The target is a bacterial ASCH domain-containing protein.

Target sequence: MTDIAERWWQALRRDRPDLALPEQYDLWYFGDSEDLARELLELVLAGTKTATAGLVWGADEAGTPKPGGYSLITDFDGTPRCVLQTMEVRVLPFDRVDAAFAHDEGEDDRSLASWREAHWSYFGRRCAELGREPTLDMPVFCERFRLVYPQPRG

Starting nanobody, numbered sequentially along the chain: QVKLQESGGGLVQPGESLTLSCAVSVRLSIFISMGWYRQAPGKQREMVASISFNGRTNYLDSVKGRFTVSRDNTKNTVKLQMNSLKPEDTAIYYCNAASRTRGFTDDYWGQGTQVTVSS

All structures and effects on binding described here were computed, and none has been tested by experiment.

## Variant 1: Phe53 to Trp

Mutating binder Phe53 to Trp, in CDR2, reduced predicted binding. Both rings lay against target Tyr25 and Leu27, and Trp added a hydrogen bond to Tyr25. Elsewhere, however, binder Arg100 lost contact with target Trp28, so the larger ring may have shifted the fit. The starting design remained the baseline.

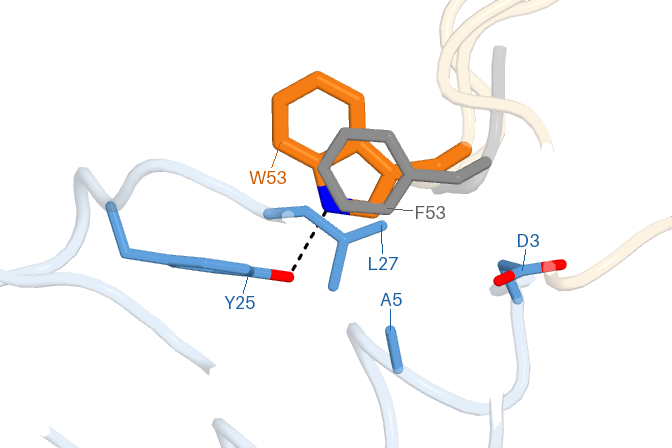
Phe53 to Trp, with the old side chain in gray, the new one in orange, and target Asp3, Ala5, Tyr25 and Leu27 in blue. In every panel, a dashed line is a polar contact in that particular model; only those that persist from model to model count as bonds in the text.

## Variant 2: Thr105 to Ser

Thr105 to Ser, in CDR3, underperformed in silico and was dropped. Thr had formed a hydrogen bond with target Asp60. Ser keeps the hydroxyl and lacks only a methyl group, but this complex could not be modeled reliably, which left the cause unclear.

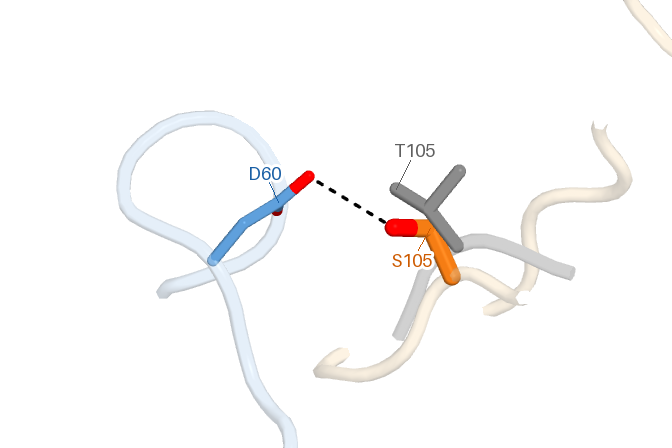
Thr105 to Ser, shown with target Asp60.

## Variant 3: Gly103 to Asn and Thr105 to Lys

Together, the CDR3 mutations Gly103 to Asn and Thr105 to Lys improved predicted binding. Gly had made a backbone hydrogen bond with target Gly63. Asn still bonded to that backbone and also rested against target Gly54 and Phe141. Lys only grazed target Asp60, giving up the hydrogen bond made by Thr.

Nearby, binder Phe104 exchanged target Leu130 for Ala59, and binder Thr101 lost its hydrogen bond to target Arg126. Filling space at position 103 plausibly outweighed the losses, although neither mutation was tested alone. Both entered the baseline.

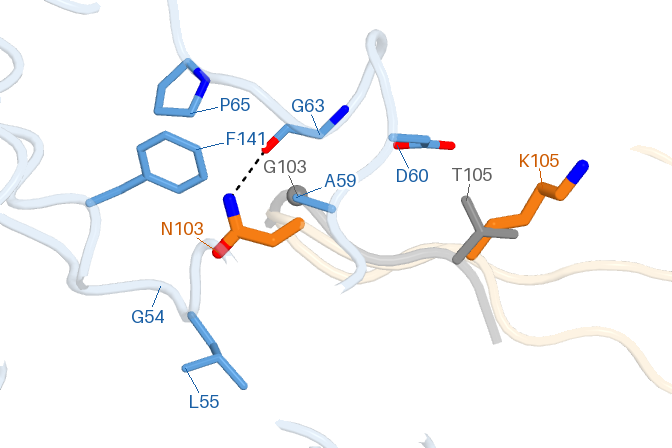
Gly103 to Asn and Thr105 to Lys, with target residues including Gly54, Asp60, Gly63 and Phe141.

## Variant 4: Ile30 to Ser and Phe53 to His

The predicted effect of Ile30 to Ser in CDR1 with Phe53 to His in CDR2 was negative. Ile had only brushed the target loop from Phe76 to Gly78, whereas Ser hydrogen-bonded to the backbone of Asp77. His kept the contact with target Leu27 but lost those that Phe made with Asp3 and Tyr25. The smaller, more polar ring may have cost more than the new bond supplied, but the two effects could not be separated. Neither mutation was kept.

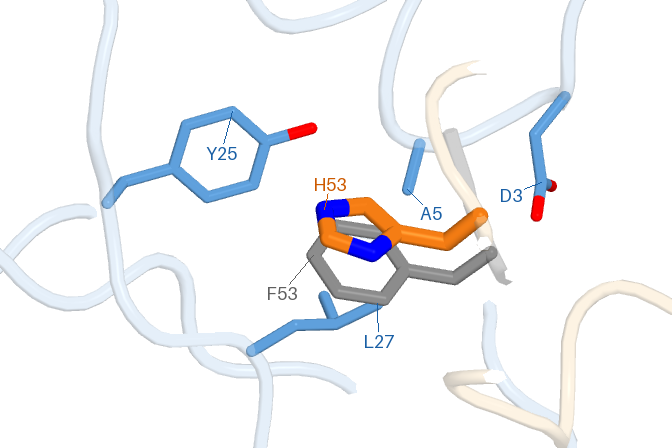
Phe53 to His, with target Asp3, Ala5, Tyr25 and Leu27.

## Variant 5: Ile32 to Thr

Ile32 to Thr, in CDR1, was predicted to be roughly neutral. Thr made fuller contact with target Leu27, which Ile only skimmed in this baseline. Either beta-branched side chain seemed acceptable here, and Ile stayed.

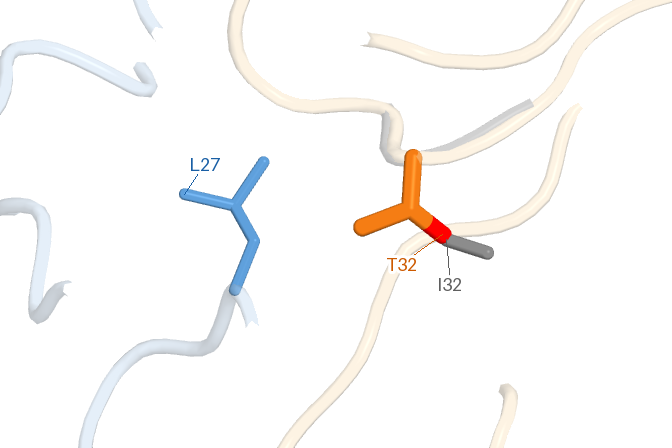
Ile32 to Thr, shown with target Leu27.

## Variant 6: Asn54 to Ser

In CDR2, Asn54 to Ser was predicted to be harmful and was not retained. Both residues touched Glu6, in a helix near the target's N-terminus, so the contacts did not explain the difference. The shorter Ser may have been a poorer polar partner for that carboxylate.

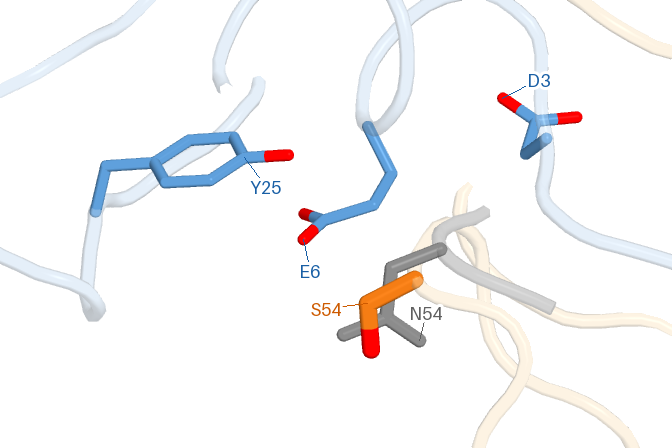
Asn54 to Ser, with target Asp3, Glu6 and Tyr25.

## Variant 7: Ile30 to Val

Predicted binding was essentially unchanged by Ile30 to Val. Val settled against target Asp77, where Ile had made only glancing contact with the loop. Neither aliphatic side chain can hydrogen-bond to this acidic site, which may be why the exchange mattered little. The baseline kept Ile.

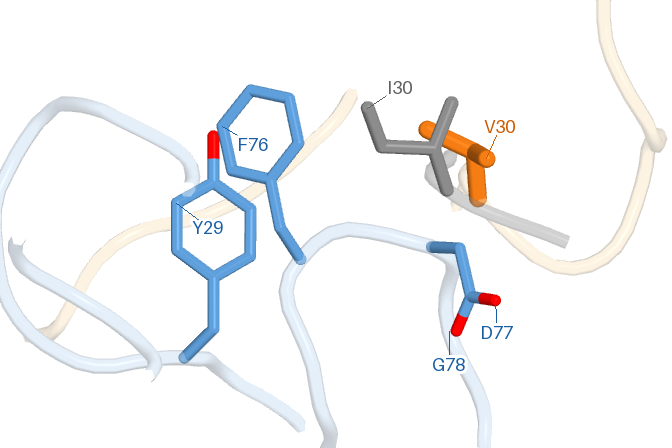
Ile30 to Val, with target Tyr29, Phe76, Asp77 and Gly78.

## Variant 8: Phe53 to Asn and Arg100 to Thr

Combining Phe53 to Asn with Arg100 to Thr greatly reduced predicted binding. In the baseline, Phe covered target Asp3, Tyr25 and Leu27. Arg, in CDR3, formed a salt bridge with target Asp60, leaned on Trp28 and Ala62, and shared a backbone hydrogen bond with Tyr29. The variant gave no dependable binding geometry and was discarded. Losing the ring, the charge or both could have been responsible.

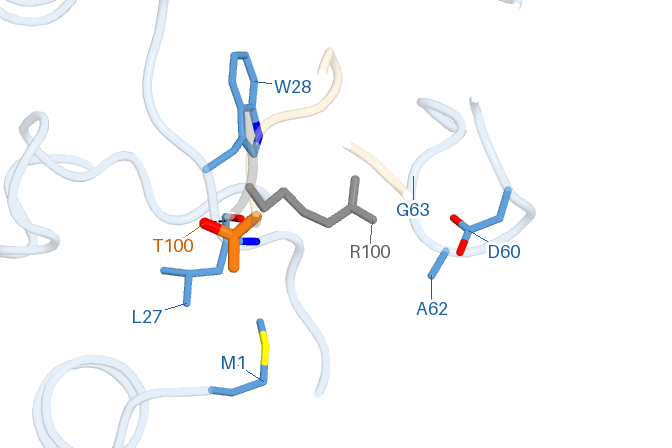
Arg100 to Thr, with target residues including Trp28, Asp60 and Ala62.

## Variant 9: Phe53 to Trp and Arg102 to Ser

Phe53 to Trp with Arg102 to Ser was predicted to be strongly deleterious, and the baseline stood. In CDR3, Arg had made salt bridges with Asp26 and Glu143, both on target strands, while lying against Trp28 and Pro65. The variant's placement was too uncertain to read new contacts. Ser could hardly replace those charge pairs, but Trp53 had already underperformed alone, so both mutations may have contributed.

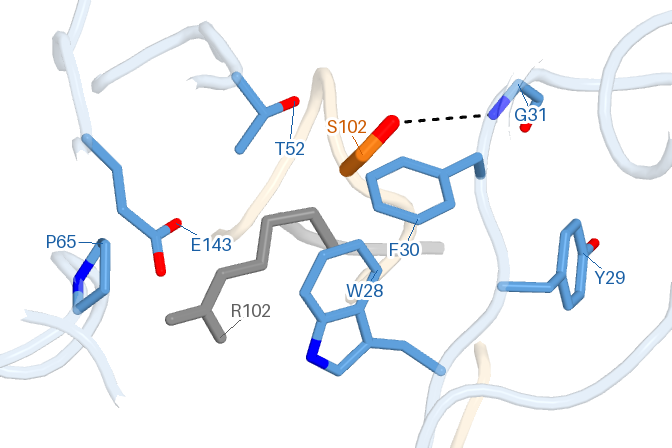
Arg102 to Ser, with target residues including Trp28, Pro65 and Glu143.

## Variant 10: Ser29 to Asp and Phe104 to Leu

The variant carrying Ser29 to Asp in CDR1 and Phe104 to Leu in CDR3 underperformed by a wide margin in silico. Ser had hydrogen-bonded to the backbone of target Asp77, and Phe had spanned target Leu55, Gly58, Ala59 and Arg126. Charge repulsion near Asp77 and loss of the broad aromatic face were both plausible causes, but no trustworthy model of the complex emerged to distinguish them. Both mutations were dropped.

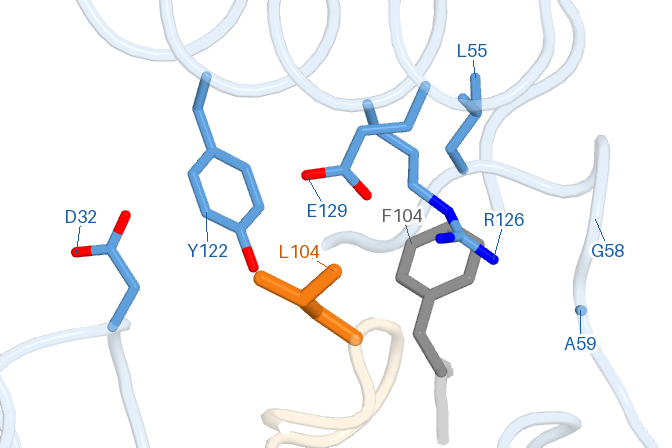
Phe104 to Leu, with target residues including Leu55, Gly58, Ala59 and Arg126.

## Variant 11: Asn54 to Gln

Asn54 to Gln was predicted to be beneficial. Gln preserved the contact with target Glu6 and added a hydrogen bond to it. The extra methylene probably brought the amide within bonding reach, consistent with the poorer result for the short Ser. Gln54 joined the baseline.

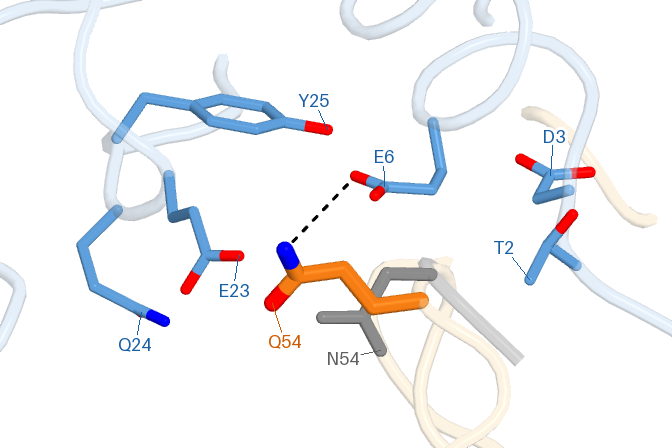
Asn54 to Gln, with target residues including Asp3, Glu6 and Tyr25.

## Variant 12: Ile30 to Arg

With Ile30 to Arg, the binder outperformed the baseline in silico. Ile had by now rested against target Asp77. Arg contacted both Asp77 and Phe76 and hydrogen-bonded to the Phe76 backbone. A long hydrogen-bond donor apparently suited this loop better than Ile or Val. Its positive charge may also have helped near Asp77, although no salt bridge appeared. Arg30 was carried forward.

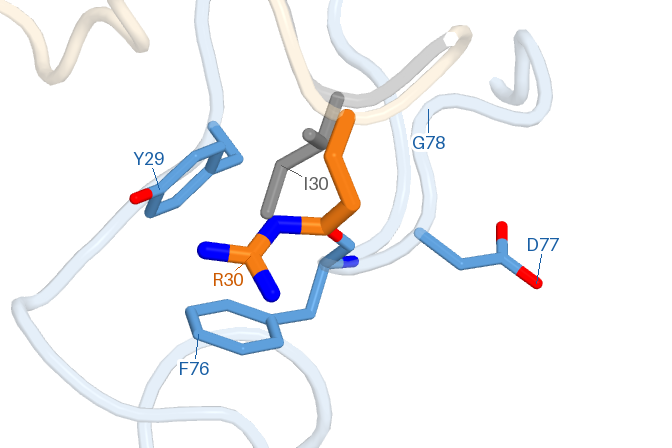
Ile30 to Arg, with target Tyr29, Phe76, Asp77 and Gly78.

## Variant 13: Gln54 to Met

Gln54 to Met had a large negative predicted effect. Met still touched target Glu6, but the hydrogen bond was gone. In the binder framework, Arg71 also traded a hydrogen bond to the backbone of target Met1 for a salt bridge with Asp3. Since Met and Gln are similar in size, the result suggested that this site needed a polar amide as well as length. Gln was retained.

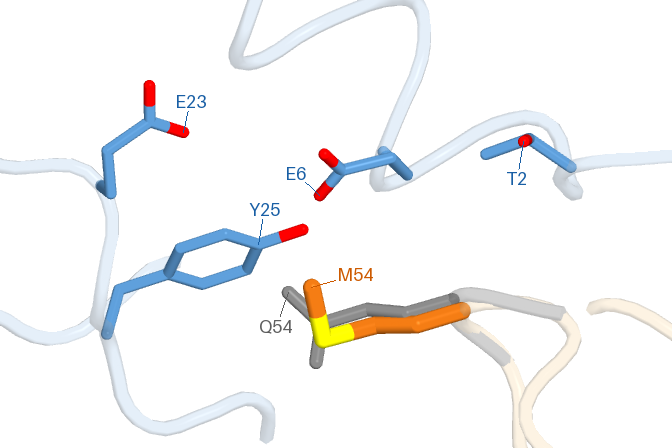
Gln54 to Met, with target Thr2, Glu6, Glu23 and Tyr25.

## Variant 14: Arg102 to Ser and Asn103 to Asp

Predicted binding was sharply reduced by Arg102 to Ser together with Asn103 to Asp. Ser stayed against target Trp28 and gained a backbone hydrogen bond with Tyr29, but the salt bridges to Asp26 and Glu143 and the Pro65 contact disappeared. Asp kept target Gly54 and hydrogen-bonded to Tyr122, while losing Phe141 and the bond to Gly63. Among other shifts, binder Phe104 lost contact with target Ala59.

Both mutations made CDR3 more negative against an acidic surface, a likely liability, though their separate shares were unknown. Neither was kept.

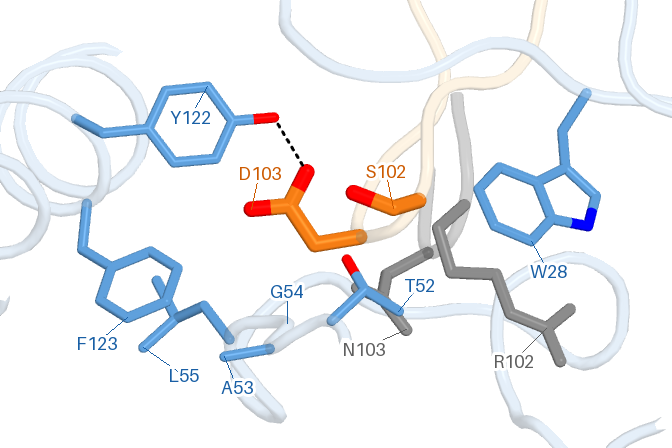
Arg102 to Ser and Asn103 to Asp, with target residues including Trp28, Gly54 and Tyr122.

## Variant 15: Phe53 to Trp and Lys105 to Asn

Pairing Phe53 to Trp with Lys105 to Asn was predicted to be very harmful, so the baseline did not change. Trp extended the ring's contacts to target Ala5 and Glu6 but lost a backbone hydrogen bond with Asp3. Asn, like Lys, hardly reached target Asp60.

Elsewhere, binder Gln54 no longer lay against target Glu6, nor binder Ser29 against target Gly78. Binder Arg71 again swapped its bond to target Met1 for a salt bridge with Asp3, and binder Ser99 gained a hydrogen bond to target Tyr29. The bulky ring may have disturbed the fit, but a contribution from Asn105 could not be excluded.

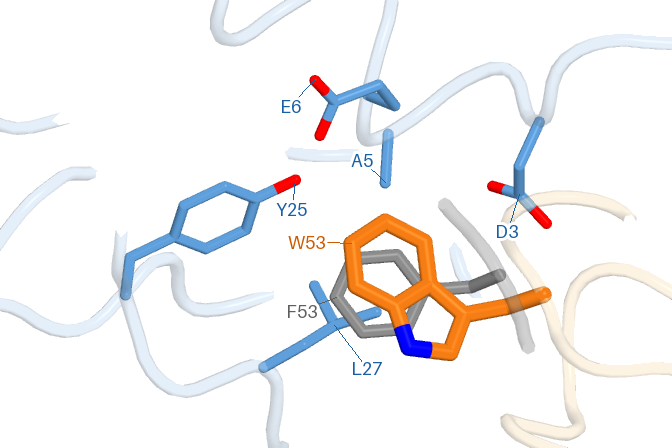
Phe53 to Trp, with target Asp3, Ala5, Glu6, Tyr25 and Leu27.

## Variant 16: Arg100 to Gln

Arg100 to Gln underperformed in silico and was not adopted. Gln kept the backbone hydrogen bond with target Tyr29 and touched Trp28 instead of Ala62, but the salt bridge with Asp60 became an ordinary hydrogen bond. Binder Asn103 lost its bond to target Gly63, while binder Asn103 and Phe104 gained backbone hydrogen bonds to target Asp60. These apparently did not make up for the missing charge pair.

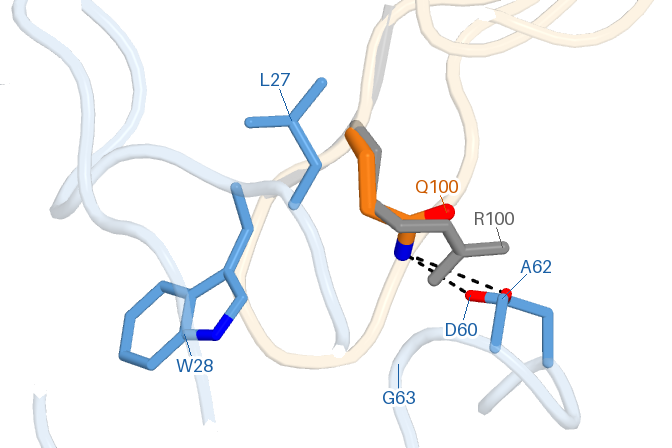
Arg100 to Gln, with target residues including Trp28, Asp60 and Ala62.

## The final design

Variant 12 was the best overall and far outperformed the starting nanobody in silico, with a confidently modeled interface. It carried Ile30 to Arg, Asn54 to Gln, Gly103 to Asn and Thr105 to Lys.

Final sequence: QVKLQESGGGLVQPGESLTLSCAVSVRLSRFISMGWYRQAPGKQREMVASISFQGRTNYLDSVKGRFTVSRDNTKNTVKLQMNSLKPEDTAIYYCNAASRTRNFKDDYWGQGTQVTVSS

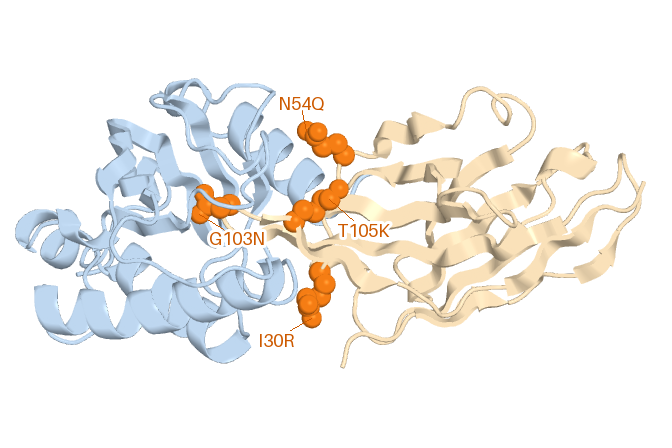
The final complex, with the target in pale blue, the binder in pale orange and the side chains that differ from the start as orange spheres.

## What this target wants

The predictions favored a CDR3 that met the target's acids with positive charge: Arg100 for target Asp60, and Arg102 for target Asp26 and Glu143. Beside them, Asn103 supplied a neutral amide against target Gly54 and Phe141, and Phe104 an aromatic face between target Leu55 and Arg126. The evidence for binder positions 102 to 104 came only from paired mutations, as did that for Lys105, which made little contact.

Outside CDR3, the models preferred Phe at position 53, over target Tyr25 and Leu27, and long hydrogen-bond donors at two sites: Gln54 for target Glu6, and Arg30 for the backbone of target Phe76. Binder Ser29 bonded to the same target loop, and position 32 accepted Ile or Thr.

Single mutations argued against Trp53, Ser54, Met54, Gln100 and Ser105 in the binder. Every pair that removed a CDR3 arginine or introduced an Asp was predicted to be strongly deleterious.